Designing a minibinder for a Streptomyces carrier domain-containing protein

The target is a carrier domain-containing protein from Streptomyces sp. YIM 121038.

Target sequence: MQGSATNEKEASTVSAADVEQSALKWLRAELDDQEISGSDNFLDIGGHSLTFSKLNVFLGDSFGISLDMKTTYDGTLAAALLAAQPITTEPTSK

Starting binder: SKEEKKIVALLERIYELLEKENPEEMKKLDKILWKFNYVRQNGAGKEEKEKVAKMFESFIKEHPGLDKEVKEIIKELIKILMNN

The predicted pose of the binder on its target:
């Protein structure tokens, strides 16, 4: 039987794996590098301040989170995305 | 947010103007841009924001041949940083 209730209750239920998959897809397109994986480091793939800012806009719009600079600088993309923190919860005030 | 998207557009223009022609300058400016990102996203106080503004101002002074449009963008970033 279809999990109708599950489908109808998808209200922002997003897994860590979904976040990582979306961020990697975004990065691959942005940096034109299909080999980017969760085990890579942000700086090693060519990420810089612009890349970081654009990715955080995407993550904020899509998931309400932002990357922590220290974790992103020092670790893997997967680890940085797991450590990402909720952004300010102000409703769309504009 | 709208402001974040404006900042992204400004940074894109800086990279477009500097990265190929002046990669050493772009790397130095990128360090300041990382601090700009950090202080804005972590709710830093005005003293920390002023430190970043001074880093931008020193960068402009240290690079007298800097593209005019890049200088204007940096001034806009300082305005955004300090105008909260």
């Amino acid at each position: 039987m279809q999990g109708s209730a599950t489908n109808e209750k998808e209200a922002s239920t997003v897994s860590a794996a979904d976040v990582e998959q979306s961020a990697l897809k975004w990065l691959r397109a942005e940096l034109d590098d299909q080999e980017i994986s969760g085990s890579d480091n942000f700086l090693d793939i060519g990420g810089h301040s612009l890349t970081f800012s654009k990715l955080n806009v995407f993550l904020g719009d899509s998931f309400g989170i932002s990357l922590d600079m220290k974790t992103t600088y020092d670790g893997t993309l997967a680890a940085a995305l797991l450590a990402a923190q909720p952004i300010t919860t102000e409703p769309t005030s504009k | 947010s709208k402001e974040e998207k404006k900042i992204v557009a400004l940074l894109e223009r800086i990279y477009e103007l500097l990265e190929k022609e002046n990669p050493e300058e772009m790397k130095k400016l990128d360090k300041i841009l990382w601090k700009f990102n950090y202080v804005r996203q972590n709710g830093a106080g005005k003293e920390e924001k002023e430190k970043v503004a001074k880093m931008f101002e020193s960068f402009i002074k240290e690079h007298p041949g800097l593209d005019k449009e890049v200088k204007e963008i940096i001034k806009e970033l300082i305005k955004i940083l300090m105008n909260n």

Every judgment of binding here comes from a prediction, with structures and outcomes alike computed rather than measured.

1. The first mutation is Y15F, in the binder's first helix, where the tyrosine rests against target H48 and L50 and hydrogen bonds to S49. The predicted verdict is improved binding over the start, so this design becomes the reference, the best so far and the base for further mutations. F15 keeps both packing contacts without the hydrogen bond, suggesting that the ring does the useful work.

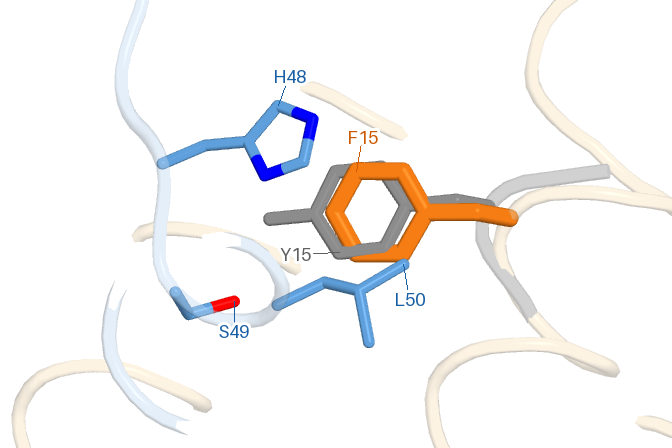
Y15F, with the old side chain in gray, the new one in orange, and target H48, S49 and L50 in blue. In every panel, a dashed line is a polar contact in that particular model; the discussion ignores those that don't recur across predictions.

2. S1R changes the binder's first residue, a loop serine with no lasting target contact. Computed against the reference, the outcome is negative for binding, and S1 stays. The arginine finds no stable partner either, so the contacts don't explain the loss.

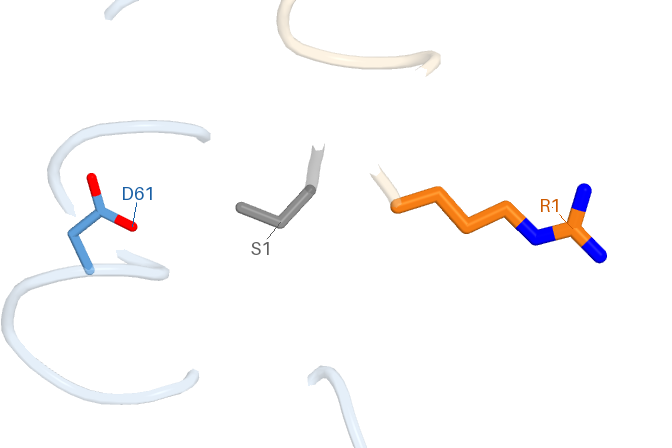
S1R, shown with target D61.

3. F15I replaces the ring that lies against target H48 and L50. Per the model, it probably lowers affinity sharply, so F15 remains. Isoleucine holds on to L50 but loses H48, perhaps because a short, branched side chain cannot span both.

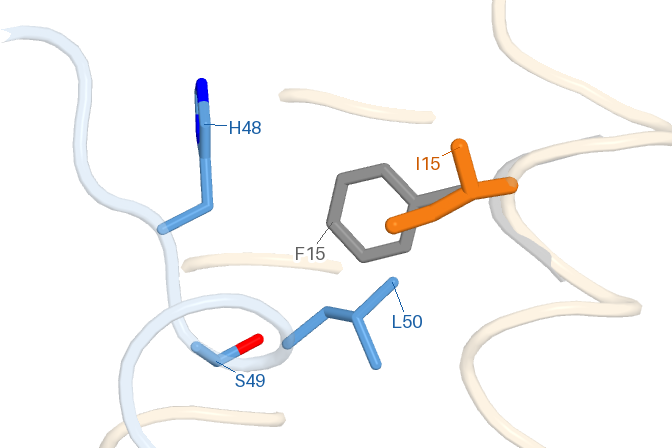
F15I beside target H48, S49 and L50.

4. L11I alters a first-helix leucine that touches target L50. The modelled verdict is reduced binding, and the mutation is dropped. I11 still touches L50, so the cause is unclear, though isoleucine branches next to the backbone and tends to suit helices less well.

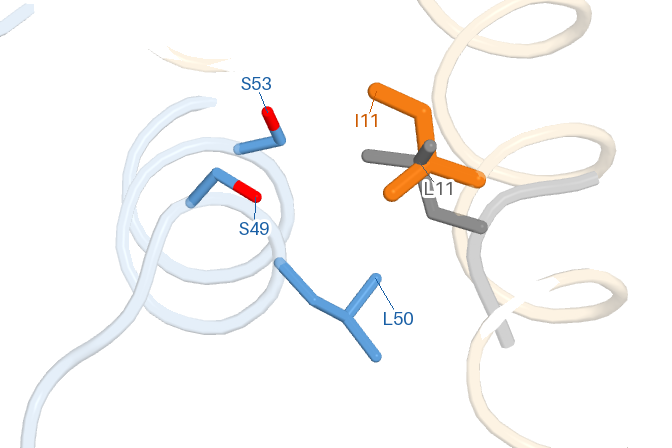
L11I with target S49, L50 and S53.

5. L33F enlarges a residue in the binder's second helix that only grazes target S49. Set against the reference, computed binding is essentially flat, and L33 stays. The ring also just brushes S49, so its extra bulk seems to add little to the interface.

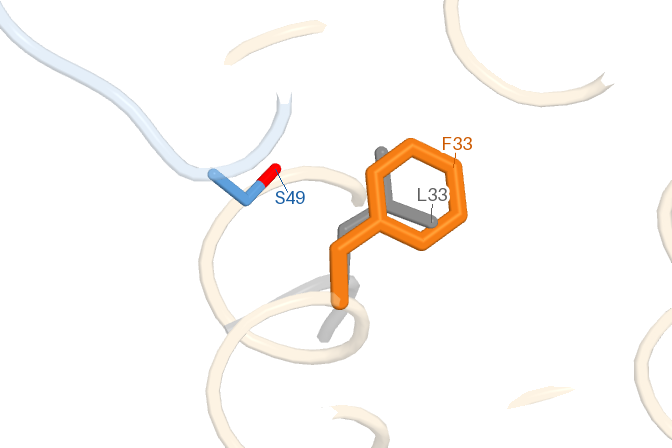
L33F near target S49.

6. V8E puts a charge in the first helix, where valine nestles against target S53 and K54. The model expects a large drop in affinity, and V8 is retained. There is no reliable bound structure from which to read new contacts. One possibility is that partly burying a glutamate costs more than the nearby lysine can repay.

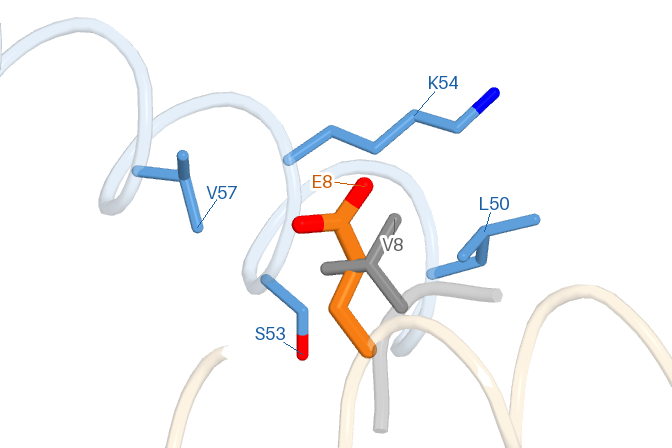
V8E with target L50, S53, K54 and V57.

7. L11M swaps the leucine on target L50 for a longer, flexible side chain. The predicted verdict is improved binding, and the reference now carries Y15F and L11M. M11 reaches target S49 and S53 as well as L50, while binder W34 loses its contact with target L43. The unbranched methionine probably follows this stretch of target helix more closely than leucine or isoleucine can.

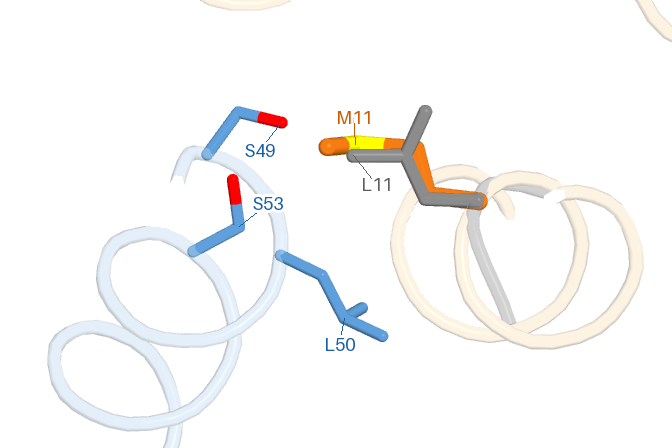
L11M beside target S49, L50 and S53.

8. This round tries F15I with M11 in place, again replacing the ring on target H48 and L50. Computed against the reference, the outcome is strongly negative for binding, so F15 stays. I15 touches only L50. Elsewhere, binder W34 regains target L43, and binder N37 and Q41 meet target M69, but these additions apparently cannot make up for the missing ring.

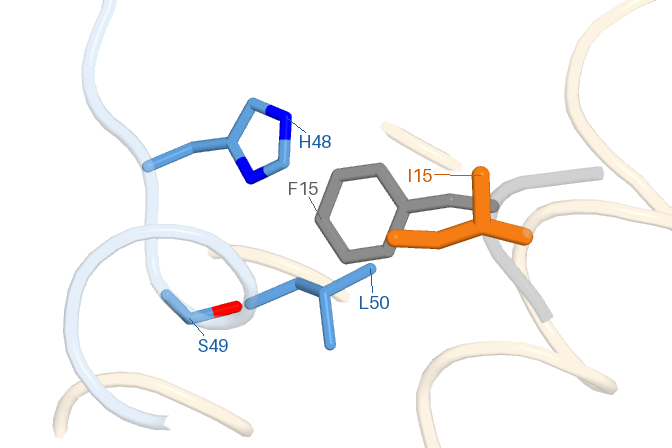
F15I, shown with target H48, S49 and L50.

9. E12Q neutralizes a first-helix glutamate that leans on target L50 and forms a salt bridge with K54. Per the model, affinity probably changes little, and the reference keeps E12. Glutamine preserves the L50 contact and hydrogen bonds to K54, so a neutral polar partner seems to serve that lysine about equally well.

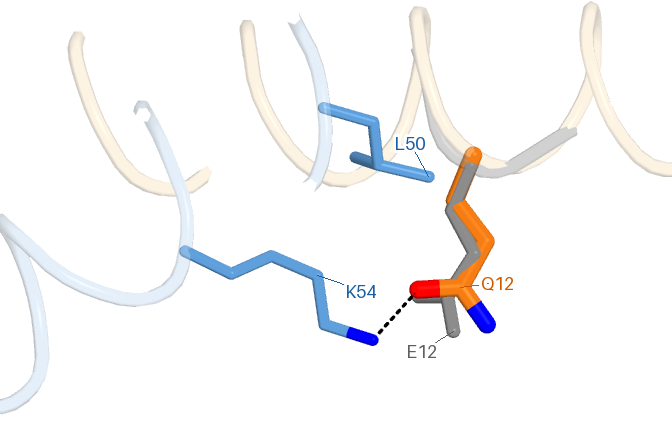
E12Q with target L50 and K54.

10. D30L replaces a second-helix aspartate that hydrogen bonds to both the backbone and side chain of target S49. The computed verdict is greatly reduced binding, and D30 stays. L30 touches target H48 and has a backbone hydrogen bond to S49, but its side chain cannot make polar bonds. Binder W34 stops packing against target F42, H48 and S49, though it gains a backbone hydrogen bond to S49, and binder N37 picks up target M69. The aspartate likely helps hold this whole helix in position.

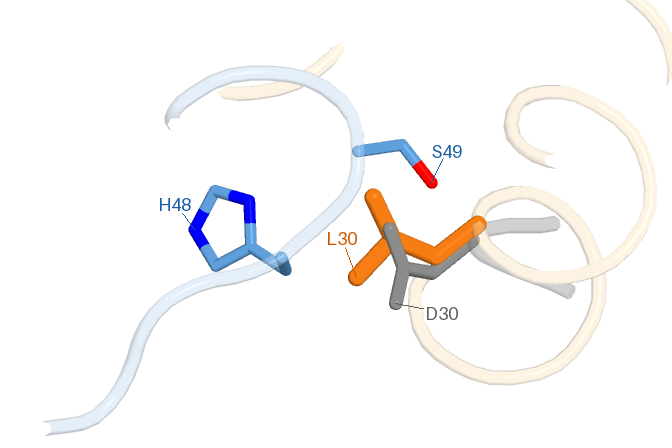
D30L beside target H48 and S49.

11. E12R reverses the charge of the glutamate that touches target L50 and pairs with K54. Compared with the reference, predicted binding is far weaker, and the mutation is discarded. R12 keeps the L50 contact but brings a positive charge close to K54. Since neutral glutamine is tolerated, repulsion is a likelier cause than the lost salt bridge.

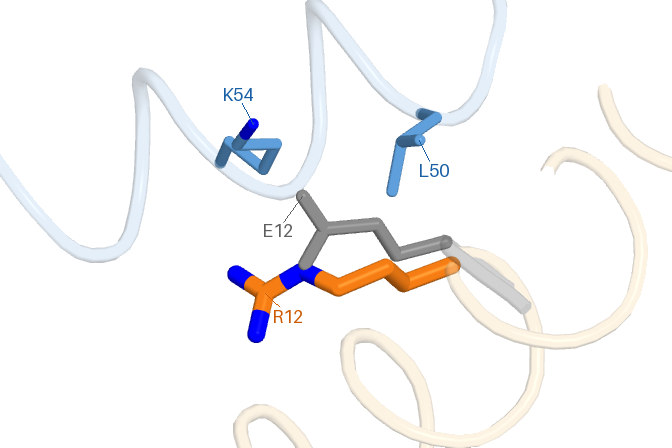
E12R with target L50 and K54.

12. F15M trades the ring on target H48 and L50 for a flexible chain. According to the model, this probably lowers affinity, so F15 is kept. Methionine touches both residues, and binder W34 recovers target L43. Keeping H48 may explain why the loss is milder than with isoleucine, while a flat, rigid ring presumably fits better still.

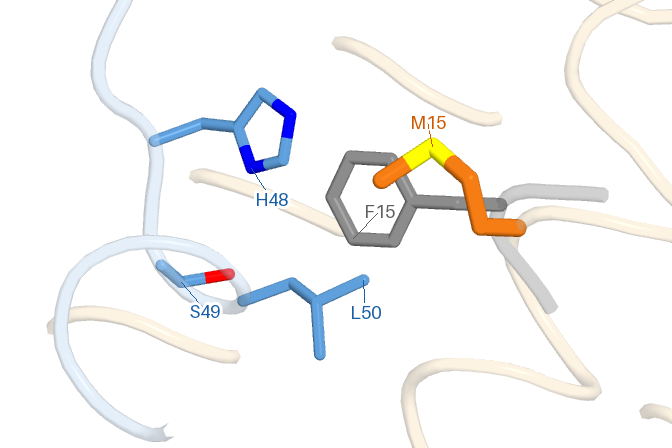
F15M beside target H48, S49 and L50.

13. L33I reshapes the second-helix leucine that skims target S49. The predicted verdict is much weaker binding, and L33 remains. I33 actually makes fuller contact with S49, so no lost contact accounts for the result. With the larger phenylalanine tolerated here, branching next to the backbone is a more plausible culprit than size.

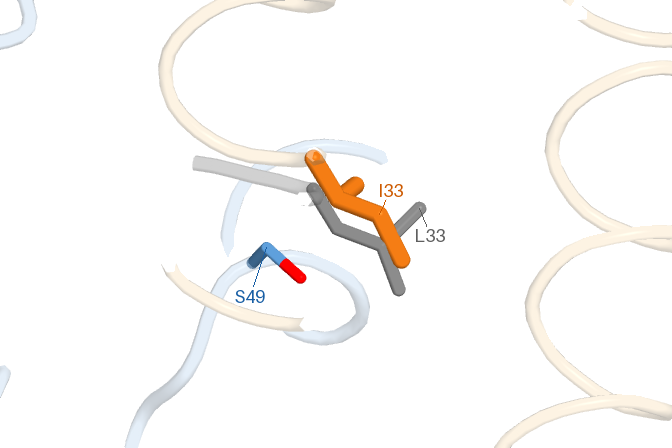
L33I near target S49.

14. Y38V shrinks a second-helix tyrosine that lies against target M69. Computed against the reference, binding falls steeply, and Y38 is retained. Valine still contacts M69, but it probably covers less of it than the broad ring does, and it may also favor the helix less.

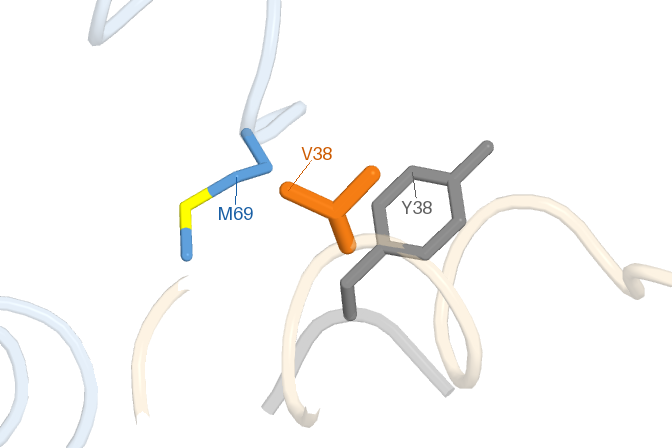
Y38V with target M69.

15. F15Y restores the hydroxyl to the ring on target H48 and L50. Per the model, it probably lowers affinity, leaving the reference as it is. Y15 keeps both contacts and regains the hydrogen bond to target S49. The result agrees with the first round and suggests that this bond does not repay the cost of stripping water from the hydroxyl.

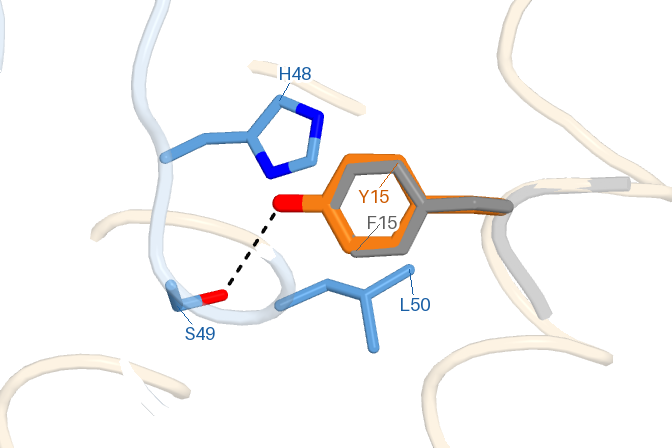
F15Y beside target H48, S49 and L50.

16. N37L replaces a second-helix asparagine that hydrogen bonds to target S53. The modelled verdict is improved binding, and N37L joins the reference. Leucine gives up that bond and settles against target S49. A nonpolar side chain may be easier to bury here, and leucine's stronger preference for helices could also help.

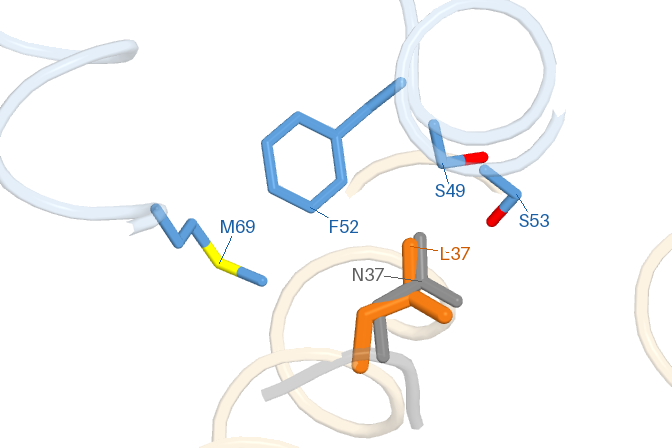
N37L with target S49, F52, S53 and M69.

17. M55E adds a charge in the binder's third helix, where the methionine has no consistent target contact. Against the reference, the computed outcome is about level for binding, so M55 stays. The glutamate also makes no lasting contact, which fits a position away from the interface.

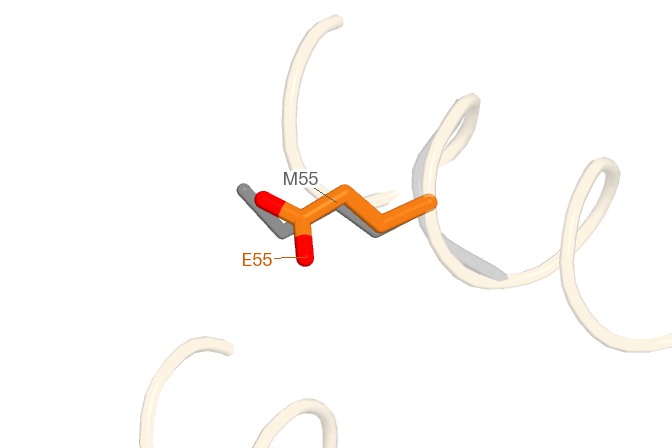
M55E, with no target residue close enough to draw.

The best design overall carries Y15F, L11M and N37L. It is predicted to bind far better than the start, and its interface is modelled with confidence.

Final binder: SKEEKKIVALMERIFELLEKENPEEMKKLDKILWKFLYVRQNGAGKEEKEKVAKMFESFIKEHPGLDKEVKEIIKELIKILMNN

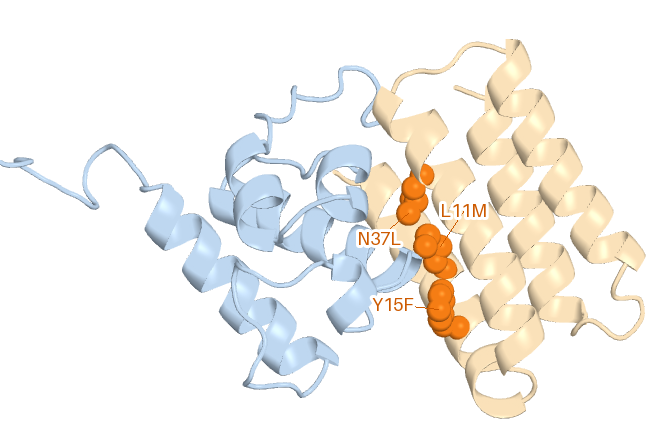
The final complex, with the target in pale blue, the binder in pale orange, and side chains that differ from the start as orange spheres.

The predictions favor a binder whose first two helices gather around target H48, S49, L50 and S53. On the first helix, that means a small nonpolar V8, a flexible M11 and a plain aromatic ring at F15. Binder position 12 can offer target K54 either an acid or a neutral amide. On the second helix, they favor the hydrogen bonds from D30 to target S49, a nonpolar L37 against that same serine, and the large ring of Y38 on target M69.

The final model also has binder W34 spread across target F42, L43, H48, S49, F52, M69 and Y73. Binder K5 touches target V57 and pairs with D61, while binder Q41 touches target D68 and hydrogen bonds to the backbone of L67 and M69. No round mutates these three binder residues, so their preferences are untested.

The predictions argue against an acid at binder position 8, a positive charge facing target K54, and a greasy replacement for binder D30. They also disfavor isoleucine at binder positions 11, 15 and 33, and valine at 38. Hydrogen bonds are best judged site by site: the model prefers keeping them at binder position 30, but favors nonpolar packing at 15 and 37.